Side-chain replacements in a nanobody directed at a Cro/CI family regulator

The target is a transcriptional regulator of the Cro/CI family, or possibly one domain of it. The site is a mostly helical surface with adjoining loops, and the binder is a nanobody (VHH). Nothing here has been assayed: all structures and effects on binding are a model's predictions.

Target sequence: MGLLEYIRPMTSEQLEAFAFGCGTTPGQIKQVAYGRRASAELAIRIDIASGAAVTCEDIRPDVDWGYLRNSNDSNKAA

Starting nanobody: QVQLVESGGGVVQPGRSLRLSCAASGFTERYTVLGWYRQAPGKQRELVASINVINDGINYADSVKGRFTISRDNSKNTMYLQMNSLKPEDTAVYYCAKFEFTKGPPFLSYWGQGTQVTVSS

Folding the sequences together gives this model.
Amino acid sequence: MGLLEYIRPMTSEQLEAFAFGCGTTPGQIKQVAYGRRASAELAIRIDIASGAAVTCEDIRPDVDWGYLRNSNDSNKAA
Amino acid sequence: QVQLVESGGGVVQPGRSLRLSCAASGFTERYTVLGWYRQAPGKQRELVASINVINDGINYADSVKGRFTISRDNSKNTMYLQMNSLKPEDTAVYYCAKFEFTKGPPFLSYWGQGTQVTVSS
């Protein structure tokens, strides 16, 4: 699901706690939710903190996450 | 059932220390943030310190950095706030809180009933 949809029902204290879990601020989370580009690192932290409800693919669709996930396995793939 | 019970509050002189404890029954395997909040008379409740259960990442309010230390003991399901160099402006009711984040709402928040800390000259 989208980040804005995910955070919209949060109280201000819940959003503060969520943003801290991502290593950032409530303001930065809101900016990303409204379309500001997140770093790949922040995209990963949001994916983890939301239990994959908001994926790094949702936040950074321009990054080839599938390639990165399979890079260690590419030495074994035919 | 999740219950949060604070203890360790009291009345102390400026410059002294207190240690707050929060017993938190119940566990979740989901992403969890634990925190200490405080509310002074006539003011909004504010974050003091928090800890991310997954990686033990810690955050402090600027007003308490270097004076307060958050910690936890998983074997006792207990979170602590060591408060050193207390100032009159630290006077407040202190609450422990637990925030659980899931794949979607409702997101769960649990609050203790609070413990009074009074720092007076």
């Amino acid at each position: 699901m989208g980040l804005l949809e995910y955070i919209r029902p949060m109280t201000s204290e819940q959003l503060e706690a969520f943003a801290f879990g991502c290593g950032t601020t409530p303001g930065q989370i809101k900016q990303v939710a409204y379309g500001r580009r997140a770093s790949a690192e922040l995209a990963i932290r949001i994916d983890i903190a939301s239990g994959a409800a908001v994926t790094c693919e949702d936040i950074r669709p321009d990054v080839d996450w599938g390639y990165l996930r399979n890079s260690n396995d590419s030495n074994k793939a035919a | 059932q999740v219950q949060l019970v604070e203890s360790g509050g009291g009345v102390v002189q400026p410059g002294r220390s207190l240690r707050l404890s929060c017993a938190a029954s119940g566990f979740t395997e989901r992403y969890t943030v634990l925190g200490w909040y405080r509310q002074a008379p006539g003011k909004q409740r504010e974050l003091v310190a928090s800890i991310n259960v997954i990686n033990d990442g810690i955050n402090y309010a600027d007003s308490v950095k270097g004076r307060f230390t958050i910690s936890r003991d998983n074997s006792k399901n207990t979170m602590y706030l060591q408060m050193n160099s207390l100032k009159p402006e630290d006077t407040a009711v202190y609450y422990c809180a637990k925030f659980e984040f899931t794949k979607g709402p409702p997101f769960l928040s649990y609050w203790g009933q609070g413990t009074q800390v009074t720092v007076s000259s």

Numbering is sequential along each chain and follows no antibody scheme. Initially, the binder's CDR3 loop lies across target Tyr6, Pro9, Met10, Glu13, Gln14, Ala17 and Phe18, while CDR1 and CDR2 gather around target Phe20 and Gly21. Arg45 of the binder's framework forms a salt bridge with target Glu13. Each design is made from, and compared with, the best design so far.

1. T102L/K103R alters two neighbors in CDR3. Thr102 makes a backbone hydrogen bond to target Tyr6, and Lys103 grazes the target around Ser50, Gly51 and Ala53. The pair is computed to be unfavorable, and the starting design stays. Leu102 only brushes target Ser50 and Arg103 finds no steady partner, so the lost hydrogen bond may go uncompensated.

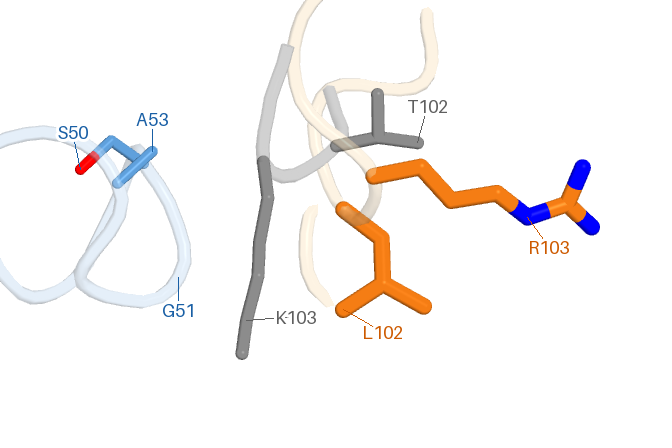
T102L/K103R near target Ser50, Gly51 and Ala53, with old side chains gray, new ones orange and target residues blue. The close-ups each come from a single predicted structure, whose polar contacts are dashed; the discussion ignores those that don't recur across predictions.

2. K103R/F107V replaces the loosely placed Lys103 along with Phe107, which rests on target Tyr6 and Met10 and makes a backbone hydrogen bond to Gln14. This design is computed to be favorable, and both replacements are carried forward. Arg103 lies along target Gly51 to Ala53, bonding to the backbone of Gly51 and Ala52, while Val107 meets target Met10 and Gln14. Arginine's several donors suit exposed carbonyls at a helix end, but it made no such bonds in design 1, so its value probably depends on the surrounding loop.

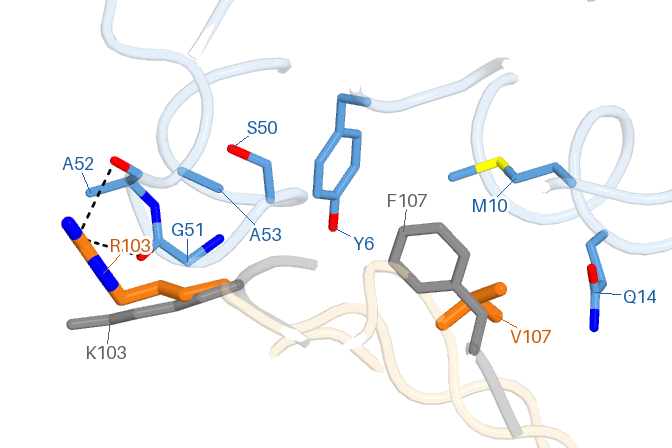
K103R/F107V with target Tyr6, Met10, Gln14 and Ser50 to Ala53.

3. F99Y/R103K adds a hydroxyl to Phe99, which sits against target Gln14 and Ala17, and removes the arginine beside target Gly51 to Ala53. The result is computed to be strongly unfavorable and is discarded. No reliable pose emerges, so contacts cannot explain it. Because the starting design docks with Lys103, suspicion falls on the hydroxyl, though its effect is not isolated.

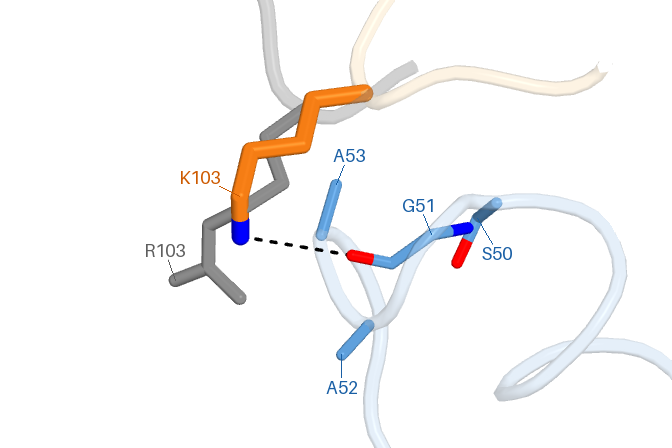
R103K beside target Ser50, Gly51, Ala52 and Ala53.

4. N55L/P106A changes Asn55 in CDR2, which has no lasting contact, and Pro106 in CDR3, which touches target Tyr6 and Pro9. Computed to be favorable, it becomes the best design so far. Ala106 keeps proline's packing and backbone hydrogen bond with target Tyr6, and Leu55 skims target Gly21 to Gly23 and Arg45. Binder Asn52 gains a bond to the backbone of target Phe20, and binder Ile54 reaches target Ala49, suggesting that CDR2 settles closer.

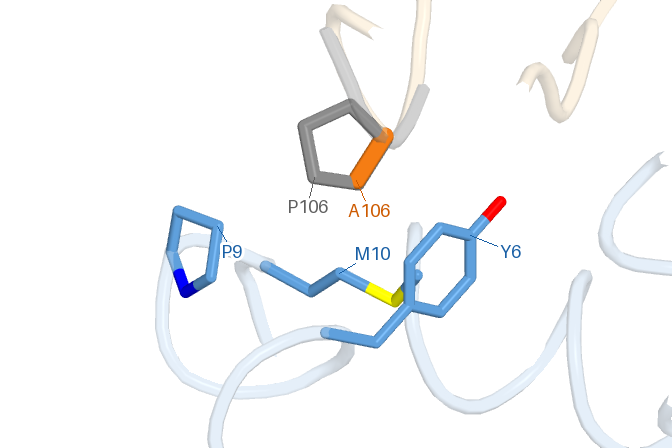
P106A with target Tyr6, Pro9 and Met10.

5. F101K/R103K puts lysines in place of Phe101, which covers target Met10, Ala17 and Phe18, and Arg103, now resting on target Ala53. The combination is computed to be strongly unfavorable and is dropped. The nanobody cannot be placed with confidence. Burying a charge on a nonpolar patch is a plausible cause, although R103K, shared with design 3, may contribute.

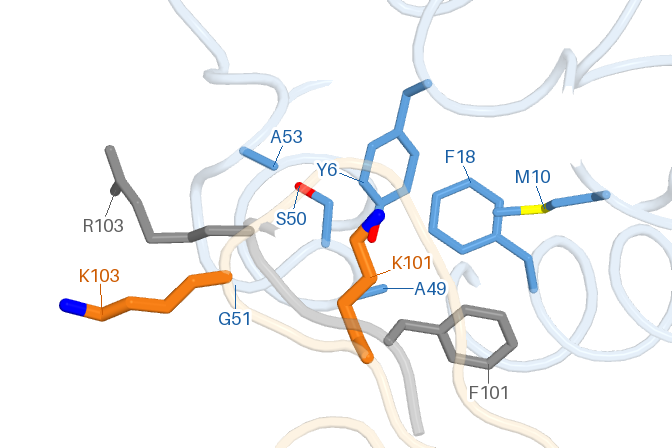
F101K/R103K laid onto the earlier design's pose, near target Tyr6, Met10, Phe18 and Ala53.

6. V53I/G104S enlarges Val53 in CDR2 and Gly104 in CDR3, neither of which is in steady contact with the target. The change is computed to be favorable, and both replacements are kept. Ile53 and Ser104 also lack stable partners on the target, so the contacts leave this gain unexplained.

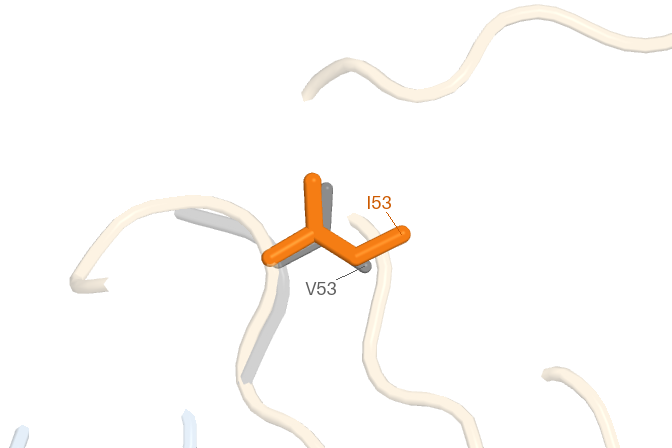
V53I, with no target residue close enough to be drawn.

7. N52D/S109D introduces two carboxylates. Asn52 lies against target Phe20 and Gly21 and bonds to their backbone, while Ser109 in CDR3 bonds to target Gln14. The design is computed to be unfavorable and is set aside. Asp109 retains its bond, but Asp52 keeps only the packing on target Phe20. Aspartate lacks the amide that can donate to backbone carbonyls, which probably accounts for some of the loss.

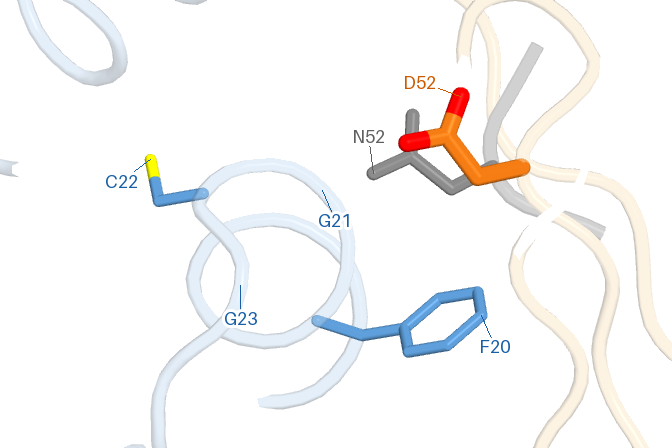
N52D beside target Phe20 to Gly23.

8. N52Y/R103M exchanges the same backbone-bonded asparagine and the arginine on target Ala53. This pair is computed to be unfavorable and is not retained. Tyr52 reaches target Phe18, Gly21 and Ala49, bonding to the backbone of the last, and Met103 touches target Gly51. The asparagine's bonds disappear, as does that between binder Ala106 and target Tyr6, so the new packing may not repay what it displaces.

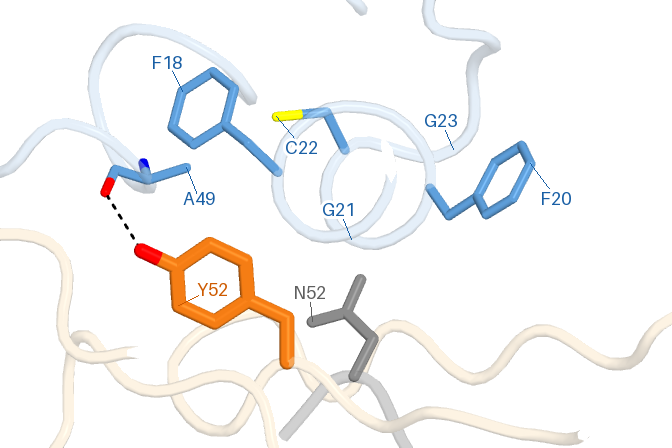
N52Y with target Phe18, Phe20 to Gly23 and Ala49.

9. I58T/F99L alters Ile58 in CDR2, at the fringe of target Phe20, and Phe99, on target Gln14 and Ala17. The outcome is computed to be strongly unfavorable, and neither replacement is kept. Thr58 remains peripheral, whereas Leu99 holds target Gln14 but loses Ala17, and binder Val107 leaves target Met10. Leucine may be too small to cover the helix face as the ring does.

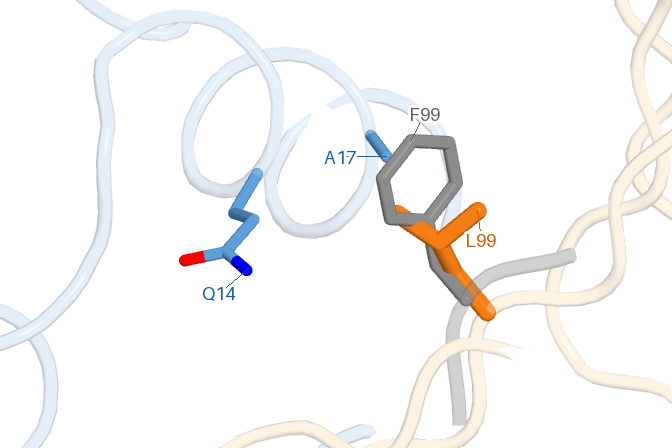
F99L with target Gln14 and Ala17.

10. N52I/V107S makes the residue bonded to target Phe20 and Gly21 nonpolar, and the one against target Met10 and Gln14 polar. Computed to be strongly unfavorable, the design is discarded. Ile52 preserves the packing without the hydrogen bonds, and Ser107 offers only a backbone bond to target Gln14. Binder Ala106 also leaves target Tyr6, so losses in both loops probably add up.

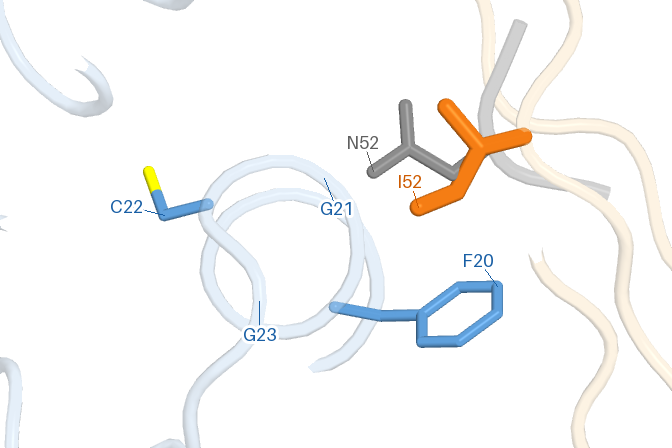
N52I beside target Phe20 to Gly23.

11. I51V/F101T shortens Ile51 in CDR2, which grazes target Phe20, and removes the ring lying on target Met10, Ala17 and Phe18. It is computed to be strongly unfavorable, leaving the best design so far unchanged. Val51 stays marginal. Thr101 touches target Phe18 and bonds to the Ala49 backbone but gives up Met10 and Ala17, suggesting that a hydrogen bond is a poor substitute for nonpolar bulk here.

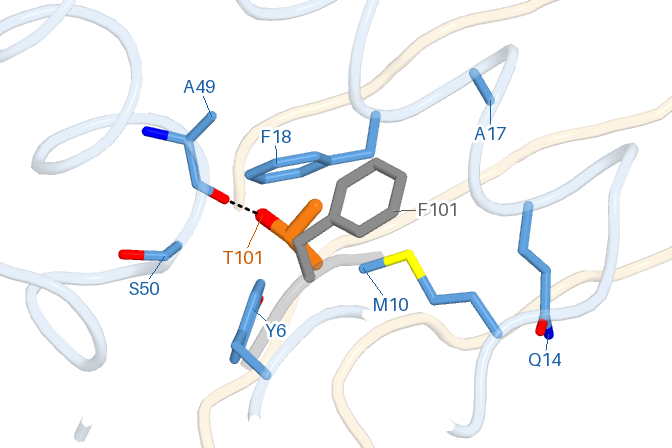
F101T among target Met10, Ala17, Phe18 and Ala49.

12. G57A/F101L changes Gly57 in CDR2, just within reach of target Phe20, and the same Phe101 ring. The effect is computed to be about neutral, and the design is not adopted. Ala57 now rests on target Phe20, and Leu101 on target Phe18 and Ala49. Leucine has the same packing partners as threonine, so its greater hydrophobic bulk may matter, although Ala57 could be masking a cost.

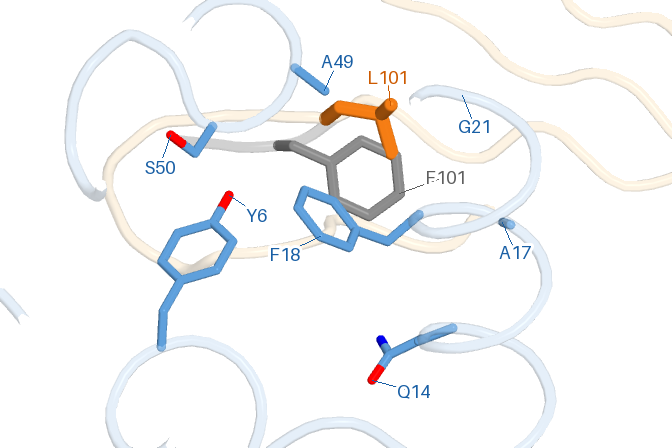
F101L among target Tyr6, Ala17, Phe18 and Ala49.

13. I58G/F99A strips back Ile58, near target Phe20, and Phe99, on target Gln14 and Ala17. These replacements are computed to be strongly unfavorable and are dropped. Neither new residue holds a contact, and binder Val107 again loses target Met10. The missing ring is the likelier cause, but position 58 changes both here and in design 9 and may help support CDR2.

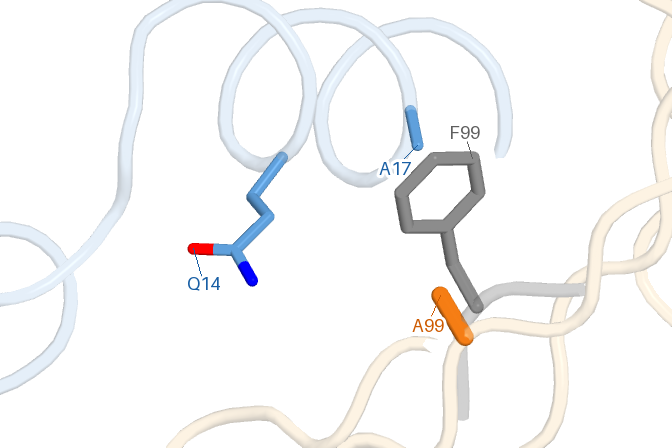
F99A with target Gln14 and Ala17.

14. N52K/T102L replaces Asn52, bonded to the backbone of target Phe20 and Gly21, and Thr102, with its backbone bond to target Tyr6. The pair is computed to make little difference and is not carried forward. Lys52 touches both of its target neighbors and still bonds to Phe20, consistent with a preference for a donor there. Leu102 keeps the bond it lost in design 1, which may explain why it is tolerated now.

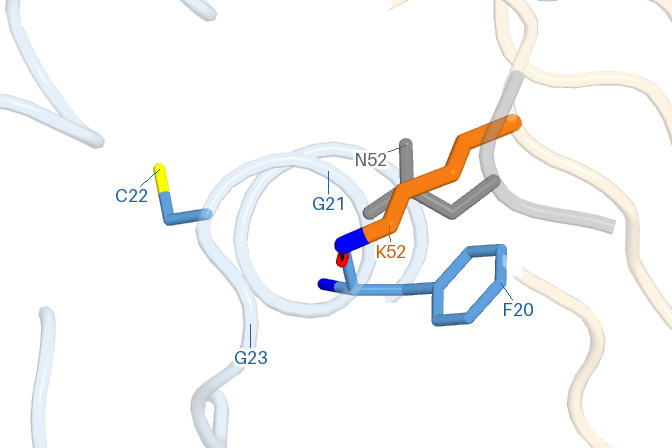
N52K beside target Phe20 to Gly23.

15. G57I/N59Q enlarges two CDR2 residues: Gly57, which scarcely meets target Phe20, and Asn59, which leans on it. The design is computed to be favorable and becomes the best so far. Ile57 spreads over target Gly21, Cys22, Gly23 and Arg45, Gln59 stays on target Phe20, and binder Leu55 gains target Ile48. The wider nonpolar coverage probably outweighs the contacts that binder Ser50 and Asn52 lose with target Phe20.

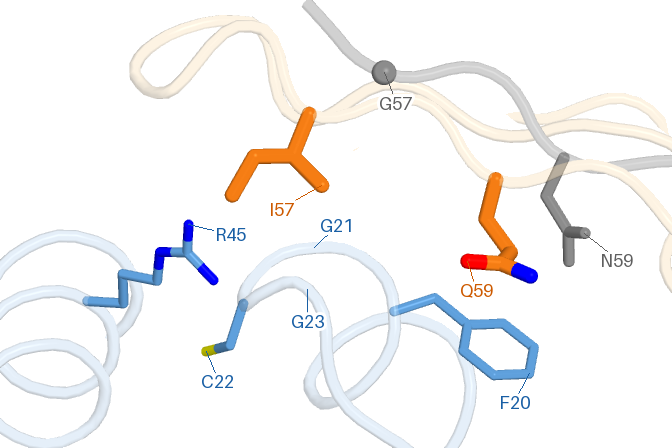
G57I/N59Q with target Phe20 to Gly23 and Arg45.

16. V33R/S109N changes Val33 in CDR1, which sits on target Ala17, and Ser109, bonded to target Gln14. The result is computed to be strongly unfavorable and is not kept. Arg33 adds a bond to the backbone of target Gly21, and Asn109 still bonds to target Gln14. The contacts shift around CDR2 but do not explain so large a loss; confining a long, charged side chain in valine's space may be costly.

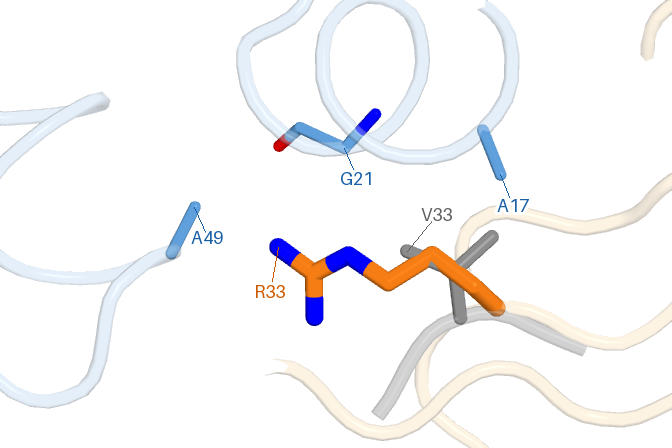
V33R with target Ala17, Gly21 and Ala49.

The best design overall is design 15, which carries V53I/N55L/G57I/N59Q/K103R/G104S/P106A/F107V. It is computed to be far more favorable than the start, and its interface is predicted with confidence.

Final nanobody: QVQLVESGGGVVQPGRSLRLSCAASGFTERYTVLGWYRQAPGKQRELVASINIILDIIQYADSVKGRFTISRDNSKNTMYLQMNSLKPEDTAVYYCAKFEFTRSPAVLSYWGQGTQVTVSS

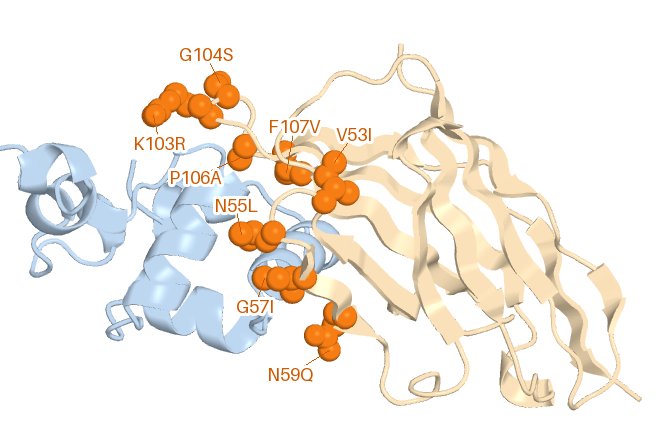
The whole final complex, with the target pale blue, the binder pale orange and side chains that differ from the start as orange spheres.

The predictions favor a nonpolar core over target Met10, Gln14, Ala17 and Phe18, supplied by binder Phe99, a bulky hydrophobic residue at 101 (phenylalanine, or perhaps leucine) and compact valines at 33 and 107. In CDR2 they favor a hydrogen-bond donor such as asparagine at 52, facing the backbone around target Gly21, and aliphatic residues at 54, 55 and 57 that extend coverage to target Arg45 and Ile48. At the rim, the favored design places binder Arg103 by target Ala52 and Ala53, and keeps backbone bonds from binder positions 102 and 106 to target Tyr6. It also retains binder Ser109 on target Gln14 and the framework salt bridge to target Glu13.

The predictions disfavor designs that shrink or hydroxylate binder Phe99, put a polar or charged residue at 33, 101 or 107, or place aspartate, tyrosine or isoleucine at 52. Because every replacement comes with a partner, these preferences for single positions remain inferences.